The target is a bacterial HAD family hydrolase.

Target sequence: MENRGILFDKDGTCIRFDTLWQAGLQACFETLSMLAPHHSAEIKKILAIQEQRFLQKHLLDEVLYQELYQELAQFEELVEQGISSRWLEQFFYDYLRKNLKKLEPIGDLKQLFLELKRKNYKIGLATSDTLPATMLIMEYLGLTEMFDFIATGDRYLPKPDADMLQAFCQSCQLKSTEVIMVGDSLVDVFMGTCHGKAGIGVLTGNCQSTDFENFEVAYFRDIHEIPYQELWGNTKKKKIYYF

Starting nanobody, numbered sequentially along the chain: EVQLQASGGGLVQAGGSLRLSCAASGRTSRTFAMAWFRQAPGKEREFVTAIIWPAGATSYTDSVKGRFTISRDNAKNTVYLEMNSLKPEDTAVYYCATVSAGNFNPNLNDASFDYWGQGTQVTVSS

Modelled complex:
């Protein structure tokens, strides 16, 4: 049997992303506004800008918190109250921990991954999120044991660098030509295209169908609609886009 | 810390051709995409074409498909725009732009790009 590996993005691919983190940003605004009430309007503007970047990039890594803190540090009351990039990271981690029941998995992930593992696929996760947040989510959803490999943005060079995909190959004894990357962004797709067998898009997150079509990228409605077994077949036929 | 220098613009008659180039310097190793935008007088800057740097995949706005070709030279960190069958409505200042993977947005609008060249004027006379 041929070795086969699938590397999945997390946010926008396995788990719906936007509503929980938008609510987290609102909660952060309310907290910061209480600590510096005379700067409430300015704080709201800063967080609105970060919300746009957050939704576009799906990144909650150390760099984002450092950039957010740099904007907030102009307000002396916040610095005096102990606001820092570490405080911000801890705030969002705590928000996630307190709101785990609001997570929205995309379909029945456990059933999908069990089926793939039964068919001898190696399954990895490659996310721009941090390891602590990723593990908290995966443990809550009961998915930790489904993944043969987990790579996170705070531990690896960022996508589309080969680092995460190469580490998956080493950990699971795969050739790079045996690995398909599945994700909701062009960054995910082109990590798979450049460094693996292929990249496959899904419409559950960052990209609309036209975004994938503009670059002739194969895509499916969601990770459950992907015909995984056909992706390693002898056919080089271009897939018809599905809805 | 990426600097972009666009060149190759000029005056050409309708139906003619031009080749633009955009040389990137500085910290270019993190480049995910490079693009050409254009701005006609009195109009908003609009997307023309992009190339995904690592893969070579390309995208074009509808009005230039079949007439314009974007290409790259990895060794020179340079993109080219080969413009054929030029029309008067192609008259604009052409800007090159680049973005890292961490900031890339598939909308391909000007807010999605980090670094911008100065632009080069293309004028197509009838």
């Amino acid at each position: 049997m041929e070795n086969r590996g699938i590397l999945f993005d997390k946010d926008g691919t396995c788990i719906r992303f936007d509503t929980l983190w938008q609510a987290g940003l609102q909660a952060c605004f309310e907290t910061l506004s209480m600590l510096a009430p005379h700067h409430s309007a300015e704080i709201k503007k800063i967080l609105a800008i970060q919300e746009q970047r957050f939704l576009q990039k799906h990144l909650l890594d150390e760099v984002l918190y450092q950039e957010l803190y740099q904007e907030l540090a102009q307000f002396e009351e916040l610095v005096e109250q102990g606001i820092s990039s570490r405080w911000l990271e801890q705030f969002f981690y705590d928000y996630l921990r307190k709101n785990l029941k609001k997570l929205e998995p995309i379909g029945d992930l456990k059933q999908l991954f069990l089926e793939l593992k039964r068919k001898n696929y190696k399954i990895g996760l490659a996310t721009s999120d941090t390891l602590p947040a990723t593990m908290l989510i995966m443990e809550y959803l009961g998915l930790t044991e489904m993944f043969d490999f987990i790579a996170t943005g705070d531990r690896y060079l960022p996508k589309p660098d080969a680092d995460m995909l190469q580490a998956f190959c080493q950990s699971c004894q795969l050739k790079s030509t045996e690995v398909i990357m599945v994700g909701d962004s062009l960054v995910d797709v082109f990590m798979g295209t450049c460094h693996g067998k292929a990249g496959i898009g899904v419409l559950t997150g960052n990209c609309q169908s036209t975004d994938f079509e503009n670059f002739e990228v194969a895509y499916f409605r969601d990770i459950h609609e992907i015909p995984y077994q056909e992706l390693w077949g002898n056919t080089k036929k271009k897939k018809i886009y599905y809805f | 810390e990426v600097q972009l220098q666009a060149s190759g613009g000029g005056l050409v008659q309708a139906g003619g051709s031009l080749r633009l180039s955009c040389a990137a310097s500085g910290r270019t190793s993190r480049t995910f995409a490079m693009a050409w935008f254009r701005q006609a007088p009195g109009k908003e800057r609009e997307f023309v074409t992009a190339i995904i740097w690592p893969a070579g995949a390309t995208s074009y706005t509808d009005s230039v498909k079949g007439r314009f070709t974007i290409s790259r030279d990895n060794a020179k960190n340079t993109v080219y725009l080969e413009m054929n069958s030029l029309k008067p409505e192609d008259t604009a200042v052409y800007y090159c732009a680049t973005v890292s993977a961490g900031n890339f947005n598939p909308n391909l609008n000007d807010a999605s790009f980090d670094y911008w060249g100065q632009g080069t004027q293309v004028t197509v006379s009838s």

All structures and outcomes here come from computational prediction rather than measurement, so real binding may differ.

## Trial 1: position 59

Is it true that S59->H would impair recognition of the target? Yes, recognition is predicted to suffer badly. The binder's S59, in CDR2, rests against target N214 and F215, and with histidine there the complex cannot be placed reliably. The original contacts do not explain why. The starting design remains the parent, the best design so far, on which the next trial builds.

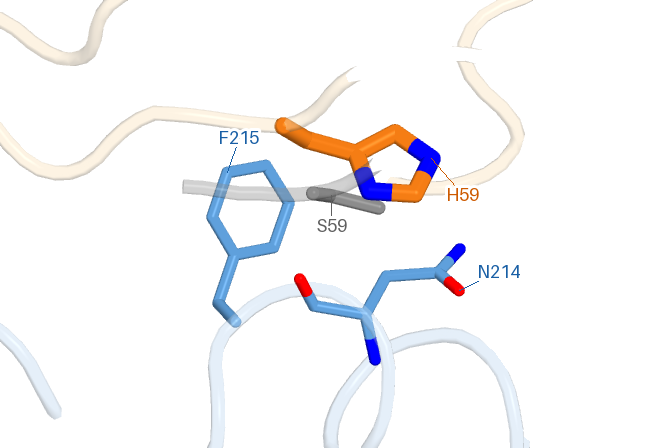
S59->H beside target N214 and F215, with the old side chain in gray, the new one in orange and target residues in blue. The close-ups each come from a single predicted structure, whose polar contacts are dashed; the text counts only contacts that most of the models share.

## Trial 2: position 112

Does S112->D do anything to binding at all? Yes, it is predicted to strengthen it. This CDR3 position makes no lasting contact with the target as either serine or aspartate. The added negative charge might act on the loop's shape or at a distance, but the contacts offer no explanation. D112 is carried forward.

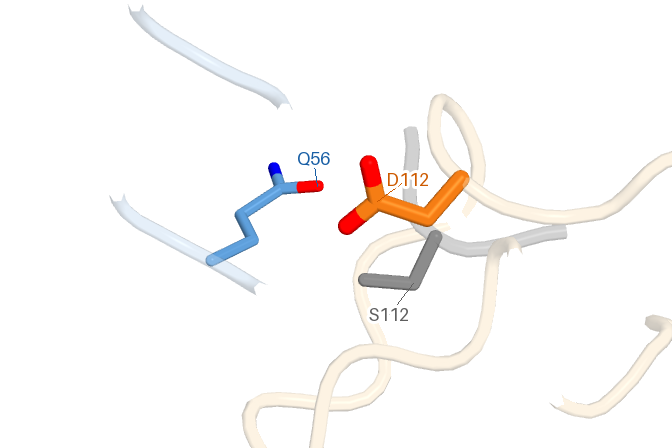
S112->D, shown with target Q56.

## Trial 3: position 57

Should we expect A57->M to boost binding? No, expect a steep decline. The binder's A57, in CDR2, lies against target F190. Methionine keeps that contact and reaches target T193, but the nanobody shifts. Binder A55 trades target F190 for T193 and C194, binder F32 trades V187 for C194, and binder S59 loses N214. The longer side chain seems to push the binder out of a close fit, so A57 stays.

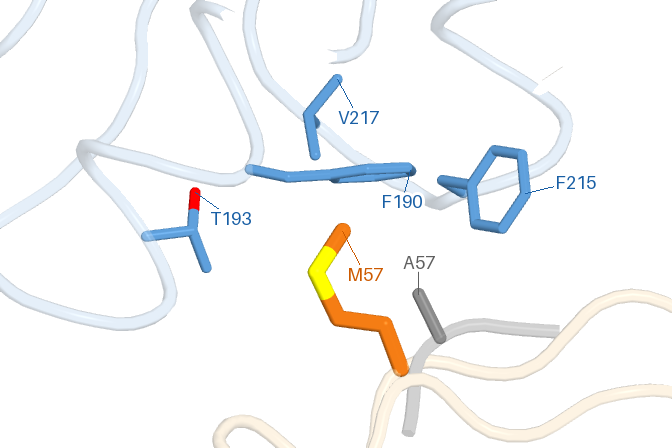
A57->M with target F190, T193, F215 and V217.

## Trial 4: position 57

If the binder carried A57->H, would its binding get stronger? No, it is predicted to become much weaker. Alanine's contact with target F190 gives way to a complex with no dependable arrangement. A flexible chain and a polar ring have now both done poorly here, which suggests there is little room for more than a methyl group. The parent is unchanged.

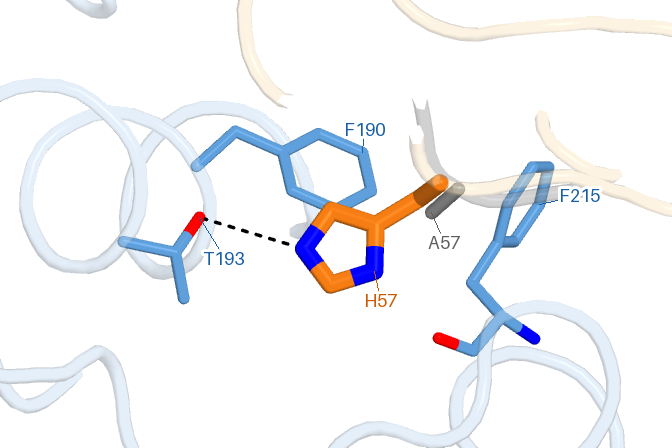
A57->H with target F190, T193 and F215.

## Trial 5: position 105

Would N105->T impair recognition of the target? Yes, severely, according to the prediction. The binder's N105, in CDR3, only grazes target Q56, yet the threonine variant has no clear binding mode. So light a contact hardly explains the loss. Threonine branches close to the backbone and may disturb a loop shape that asparagine allows. N105 is kept.

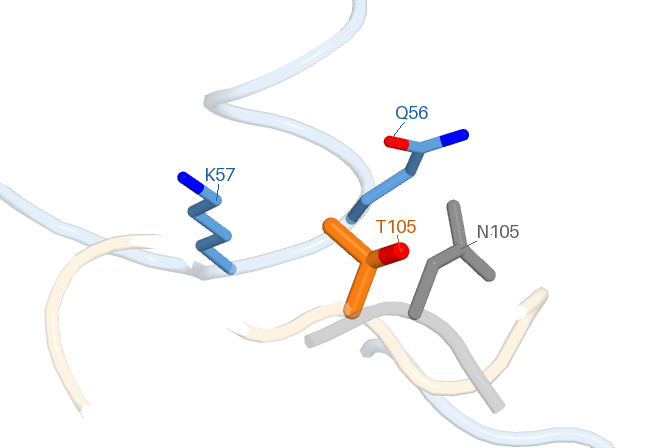
N105->T near target Q56 and K57.

## Trial 6: positions 33 and 102

Does A33->L + G102->S make any difference to binding? Yes, the pair is predicted to strengthen it. In CDR1, A33 has no regular contact, while leucine brushes target F215. In CDR3, G102 lightly touches target K57, and serine extends that touch to R53 and L59.

Elsewhere, binder N103 gains a hydrogen bond to target R53 and binder F32 picks up contact with L186, while binder L108 leaves F215. The benefit may come from these adjustments, though neither substitution can be credited alone. Both join D112 in the parent.

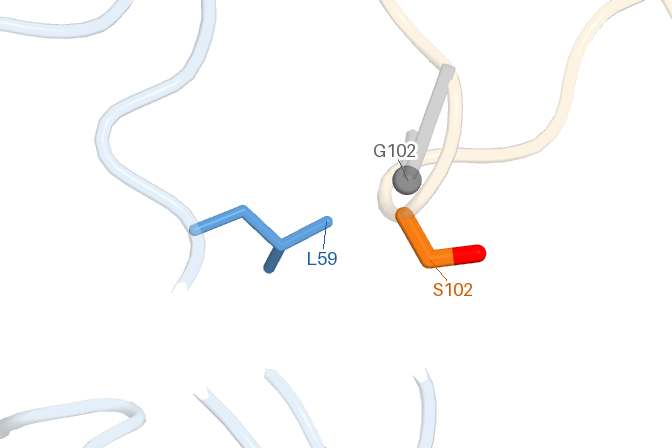
G102->S beside target L59.

## Trial 7: position 52

Is I52->L likely to boost binding? No, a sharp decline is expected. The binder's I52, in CDR2, packs against the rings of target F190 and F215, and with leucine no convincing complex forms in the model. The two side chains are equal in size and similarly hydrophobic but branch at different points, so shape probably matters here. I52 stays.

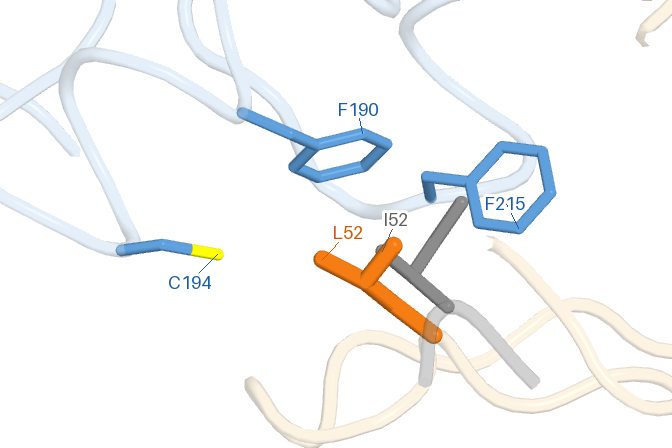
I52->L with target F190, C194 and F215.

## Trial 8: positions 32 and 59

With F32->L + S59->H, would the binder hold the target more tightly? No, its predicted hold becomes far weaker. The binder's F32, in CDR1, covers a hydrophobic patch of target P160, L186, V187 and F190, while S59 meets N214 and F215. The variant's position on the target is uncertain. Leucine may cover that patch less fully than a ring does, but this trial alone cannot separate the two substitutions. Neither is kept.

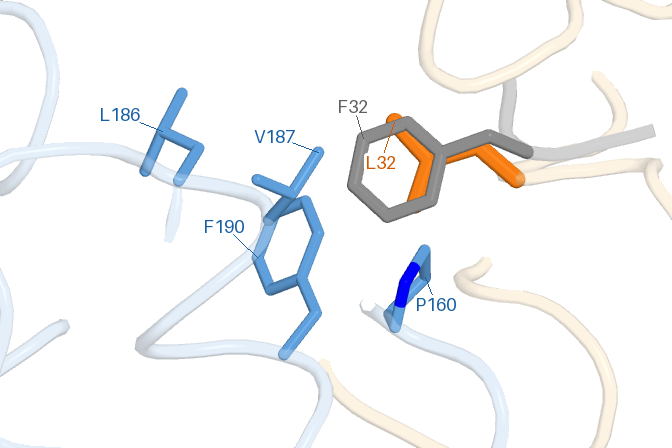
F32->L with target P160, L186, V187 and F190.

## Trial 9: position 52

Is it true that I52->Y would harm recognition? Yes, the predicted harm is large. Isoleucine's packing against target F190 and F215 is again replaced by an unreliable placement. Tyrosine could in principle stack with these rings, but it adds bulk and a hydroxyl group. Together with the leucine result, this points to a space that suits isoleucine's particular shape. The parent stands.

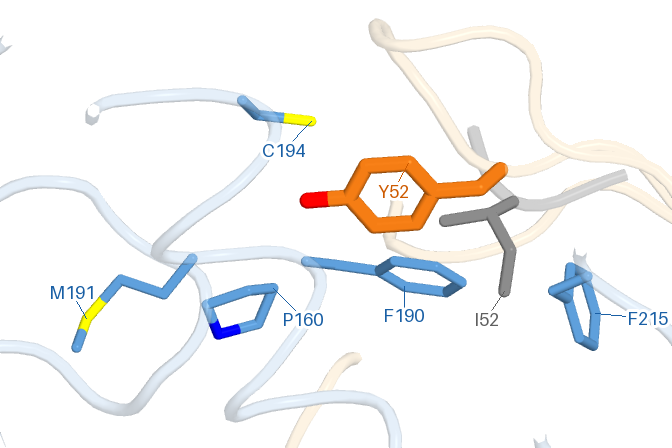
I52->Y with target P160, F190, M191, C194 and F215.

## Trial 10: positions 57 and 104

Does A57->M + F104->W affect binding at all? Yes, it is predicted to weaken it greatly. In the parent, A57 sits on target F190 and F104, in CDR3, sits on target L186. The variant has no trustworthy pose. Methionine at 57 already did poorly alone, so we learn little about tryptophan at 104. Both are dropped.

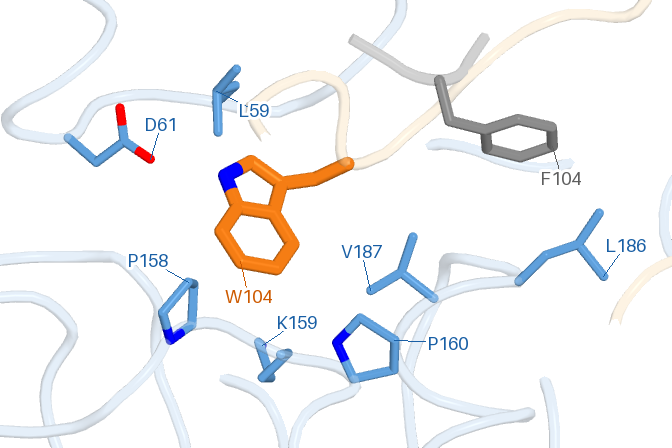
F104->W, laid onto the parent's pose, with target L59, P160, L186 and V187 among its neighbors.

## Trial 11: position 59

Should we expect a boost from S59->F? No, expect binding to fall substantially. Serine fits against target N214 and F215, whereas the phenylalanine variant cannot be docked with confidence. A large, wholly nonpolar ring might suit F215 but be a poor neighbor for the amide of N214. The substitution is not kept.

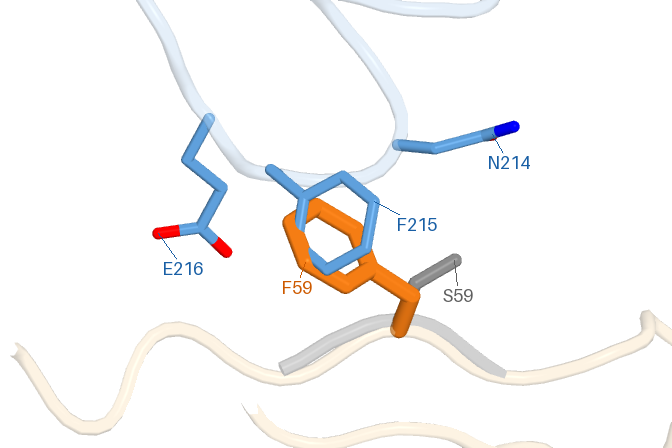
S59->F, laid onto the parent's pose, with target N214, F215 and E216.

## Trial 12: positions 30 and 106

If the binder carried R30->Y + P106->V, would binding get stronger? No, it would be much weaker by prediction. R30, in CDR1, just skims target P158, while P106, in CDR3, nestles against target N206, C207 and D211. The variant finds no well-defined place to sit. Losing proline's packing and backbone rigidity is a plausible cause, but the effect of Y30 cannot be separated from it. The parent keeps R30 and P106.

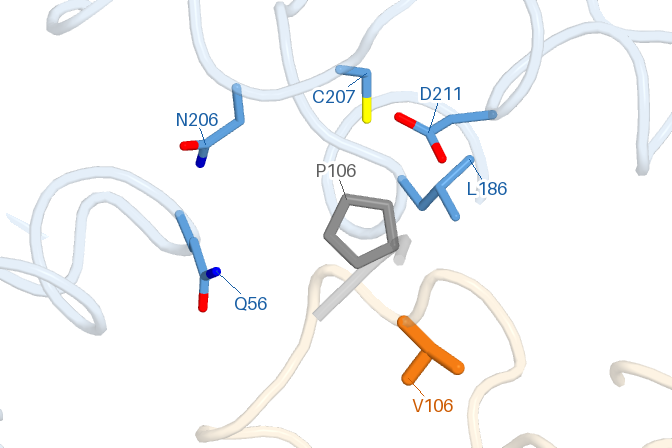
P106->V with target Q56, L186, N206, C207 and D211.

## Trial 13: position 103

Would N103->L impair recognition of the target? Yes, a major impairment is predicted. The binder's N103, in CDR3, hydrogen-bonds to target R53 and has a backbone hydrogen bond with K57. With leucine, the model loses any dependable pose. Leucine is of similar size but has no amide, so the likely cost is a lost polar link beside two positively charged residues. N103 stays.

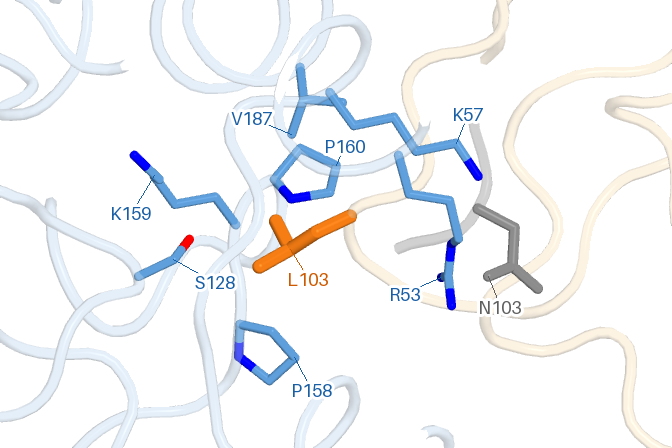
N103->L, laid onto the parent's pose, with target R53, K57 and nearby residues.

## Trial 14: position 59

Does S59->H do anything to binding in the current parent? Yes, it is predicted to strengthen it. Histidine packs against target N214 and F215, as serine does. Its ring may suit both, offering a flat face to the phenylalanine and polar nitrogens to the asparagine.

The same substitution did badly in trial 1, before L33, S102 and D112 were present, so its effect depends on the rest of the binder. Trial 8 differs from this design only by F32->L, which now looks responsible for that loss. H59 is carried forward.

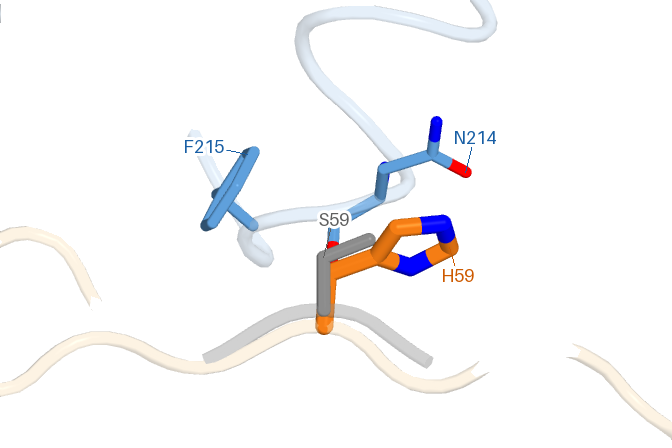
S59->H beside target N214 and F215.

## Trial 15: position 31

Can we expect T31->I to boost binding? No, expect little or no change. Neither threonine nor isoleucine at this CDR1 position stays in contact with the target, so the extra hydrophobic surface apparently goes unused. A backbone hydrogen bond appears between binder S102 and target K57, without a clear benefit. T31 is retained.

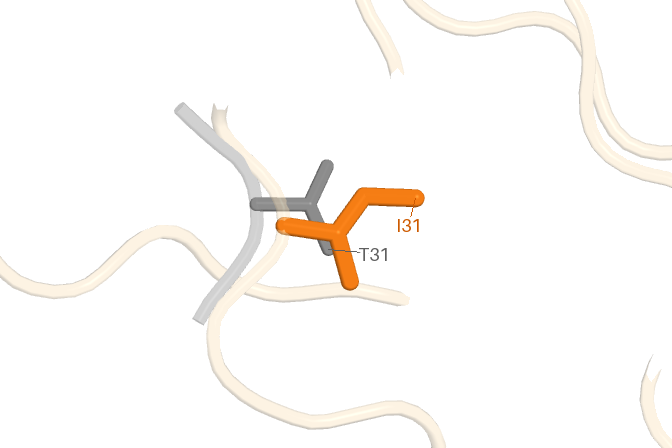
T31->I, with no target residue close enough to be drawn.

## Trial 16: positions 55 and 59

Would a binder carrying A55->G + H59->S bind more strongly? No, it is predicted to bind far more weakly. The CDR2 residues A55 and H59 rest on target F190 and on N214 and F215, respectively, and the variant has no reliable pose. Restoring serine alone would simply recreate the trial 6 design, which did hold its place, so glycine is implicated. It removes the methyl group touching target F190 and may loosen the loop. Neither substitution is kept.

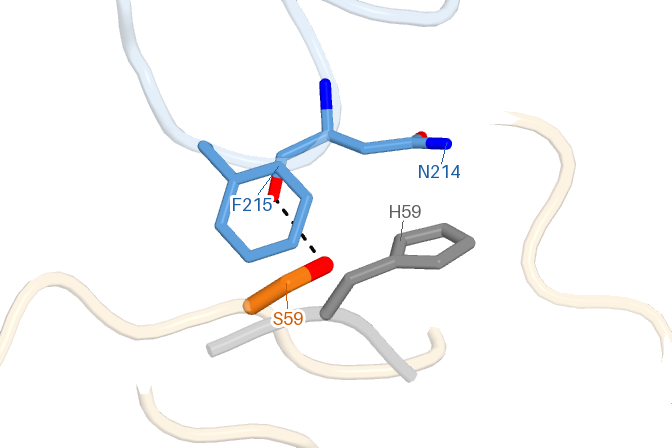
H59->S beside target N214 and F215.

## What this target wants from a binder

The best design comes from trial 14 and carries A33->L + S59->H + G102->S + S112->D. It is predicted to bind far better than the starting nanobody, with a confidently modelled interface.

Final sequence: EVQLQASGGGLVQAGGSLRLSCAASGRTSRTFLMAWFRQAPGKEREFVTAIIWPAGATHYTDSVKGRFTISRDNAKNTVYLEMNSLKPEDTAVYYCATVSASNFNPNLNDADFDYWGQGTQVTVSS

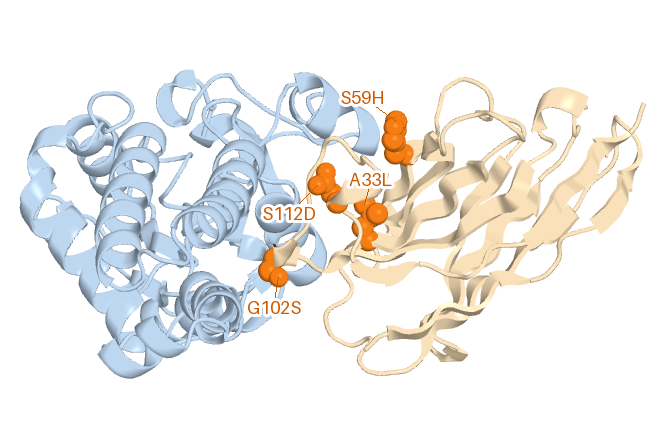
The final complex, with the target in pale blue, the binder in pale orange and the side chains that differ from the start as orange spheres.

The predictions favor a close hydrophobic fit around target F190 and F215. On the binder, this means an aromatic F32 across target P160, L186, V187 and F190, the branched I52 against both rings, and small alanines at 55 and 57. Histidine at 59 suits target N214 and F215, though its benefit appears only in the design that already has L33, S102 and D112.

In CDR3, the favored design has asparagines at 103 and 105, with N103 hydrogen-bonding to target R53 and K57 and N105 to Q56. Binder A101 and F104 cover target V187 and L186, and P106 packs against N206, C207 and D211, though none of these three is tested alone.

The predictions argue against added bulk at binder position 57, glycine at 55, leucine at 32, leucine or tyrosine at 52, phenylalanine at 59, leucine at 103 and threonine at 105. They favor preserving the snug core, and they show that useful substitutions can lie at positions that touch the target lightly or not at all.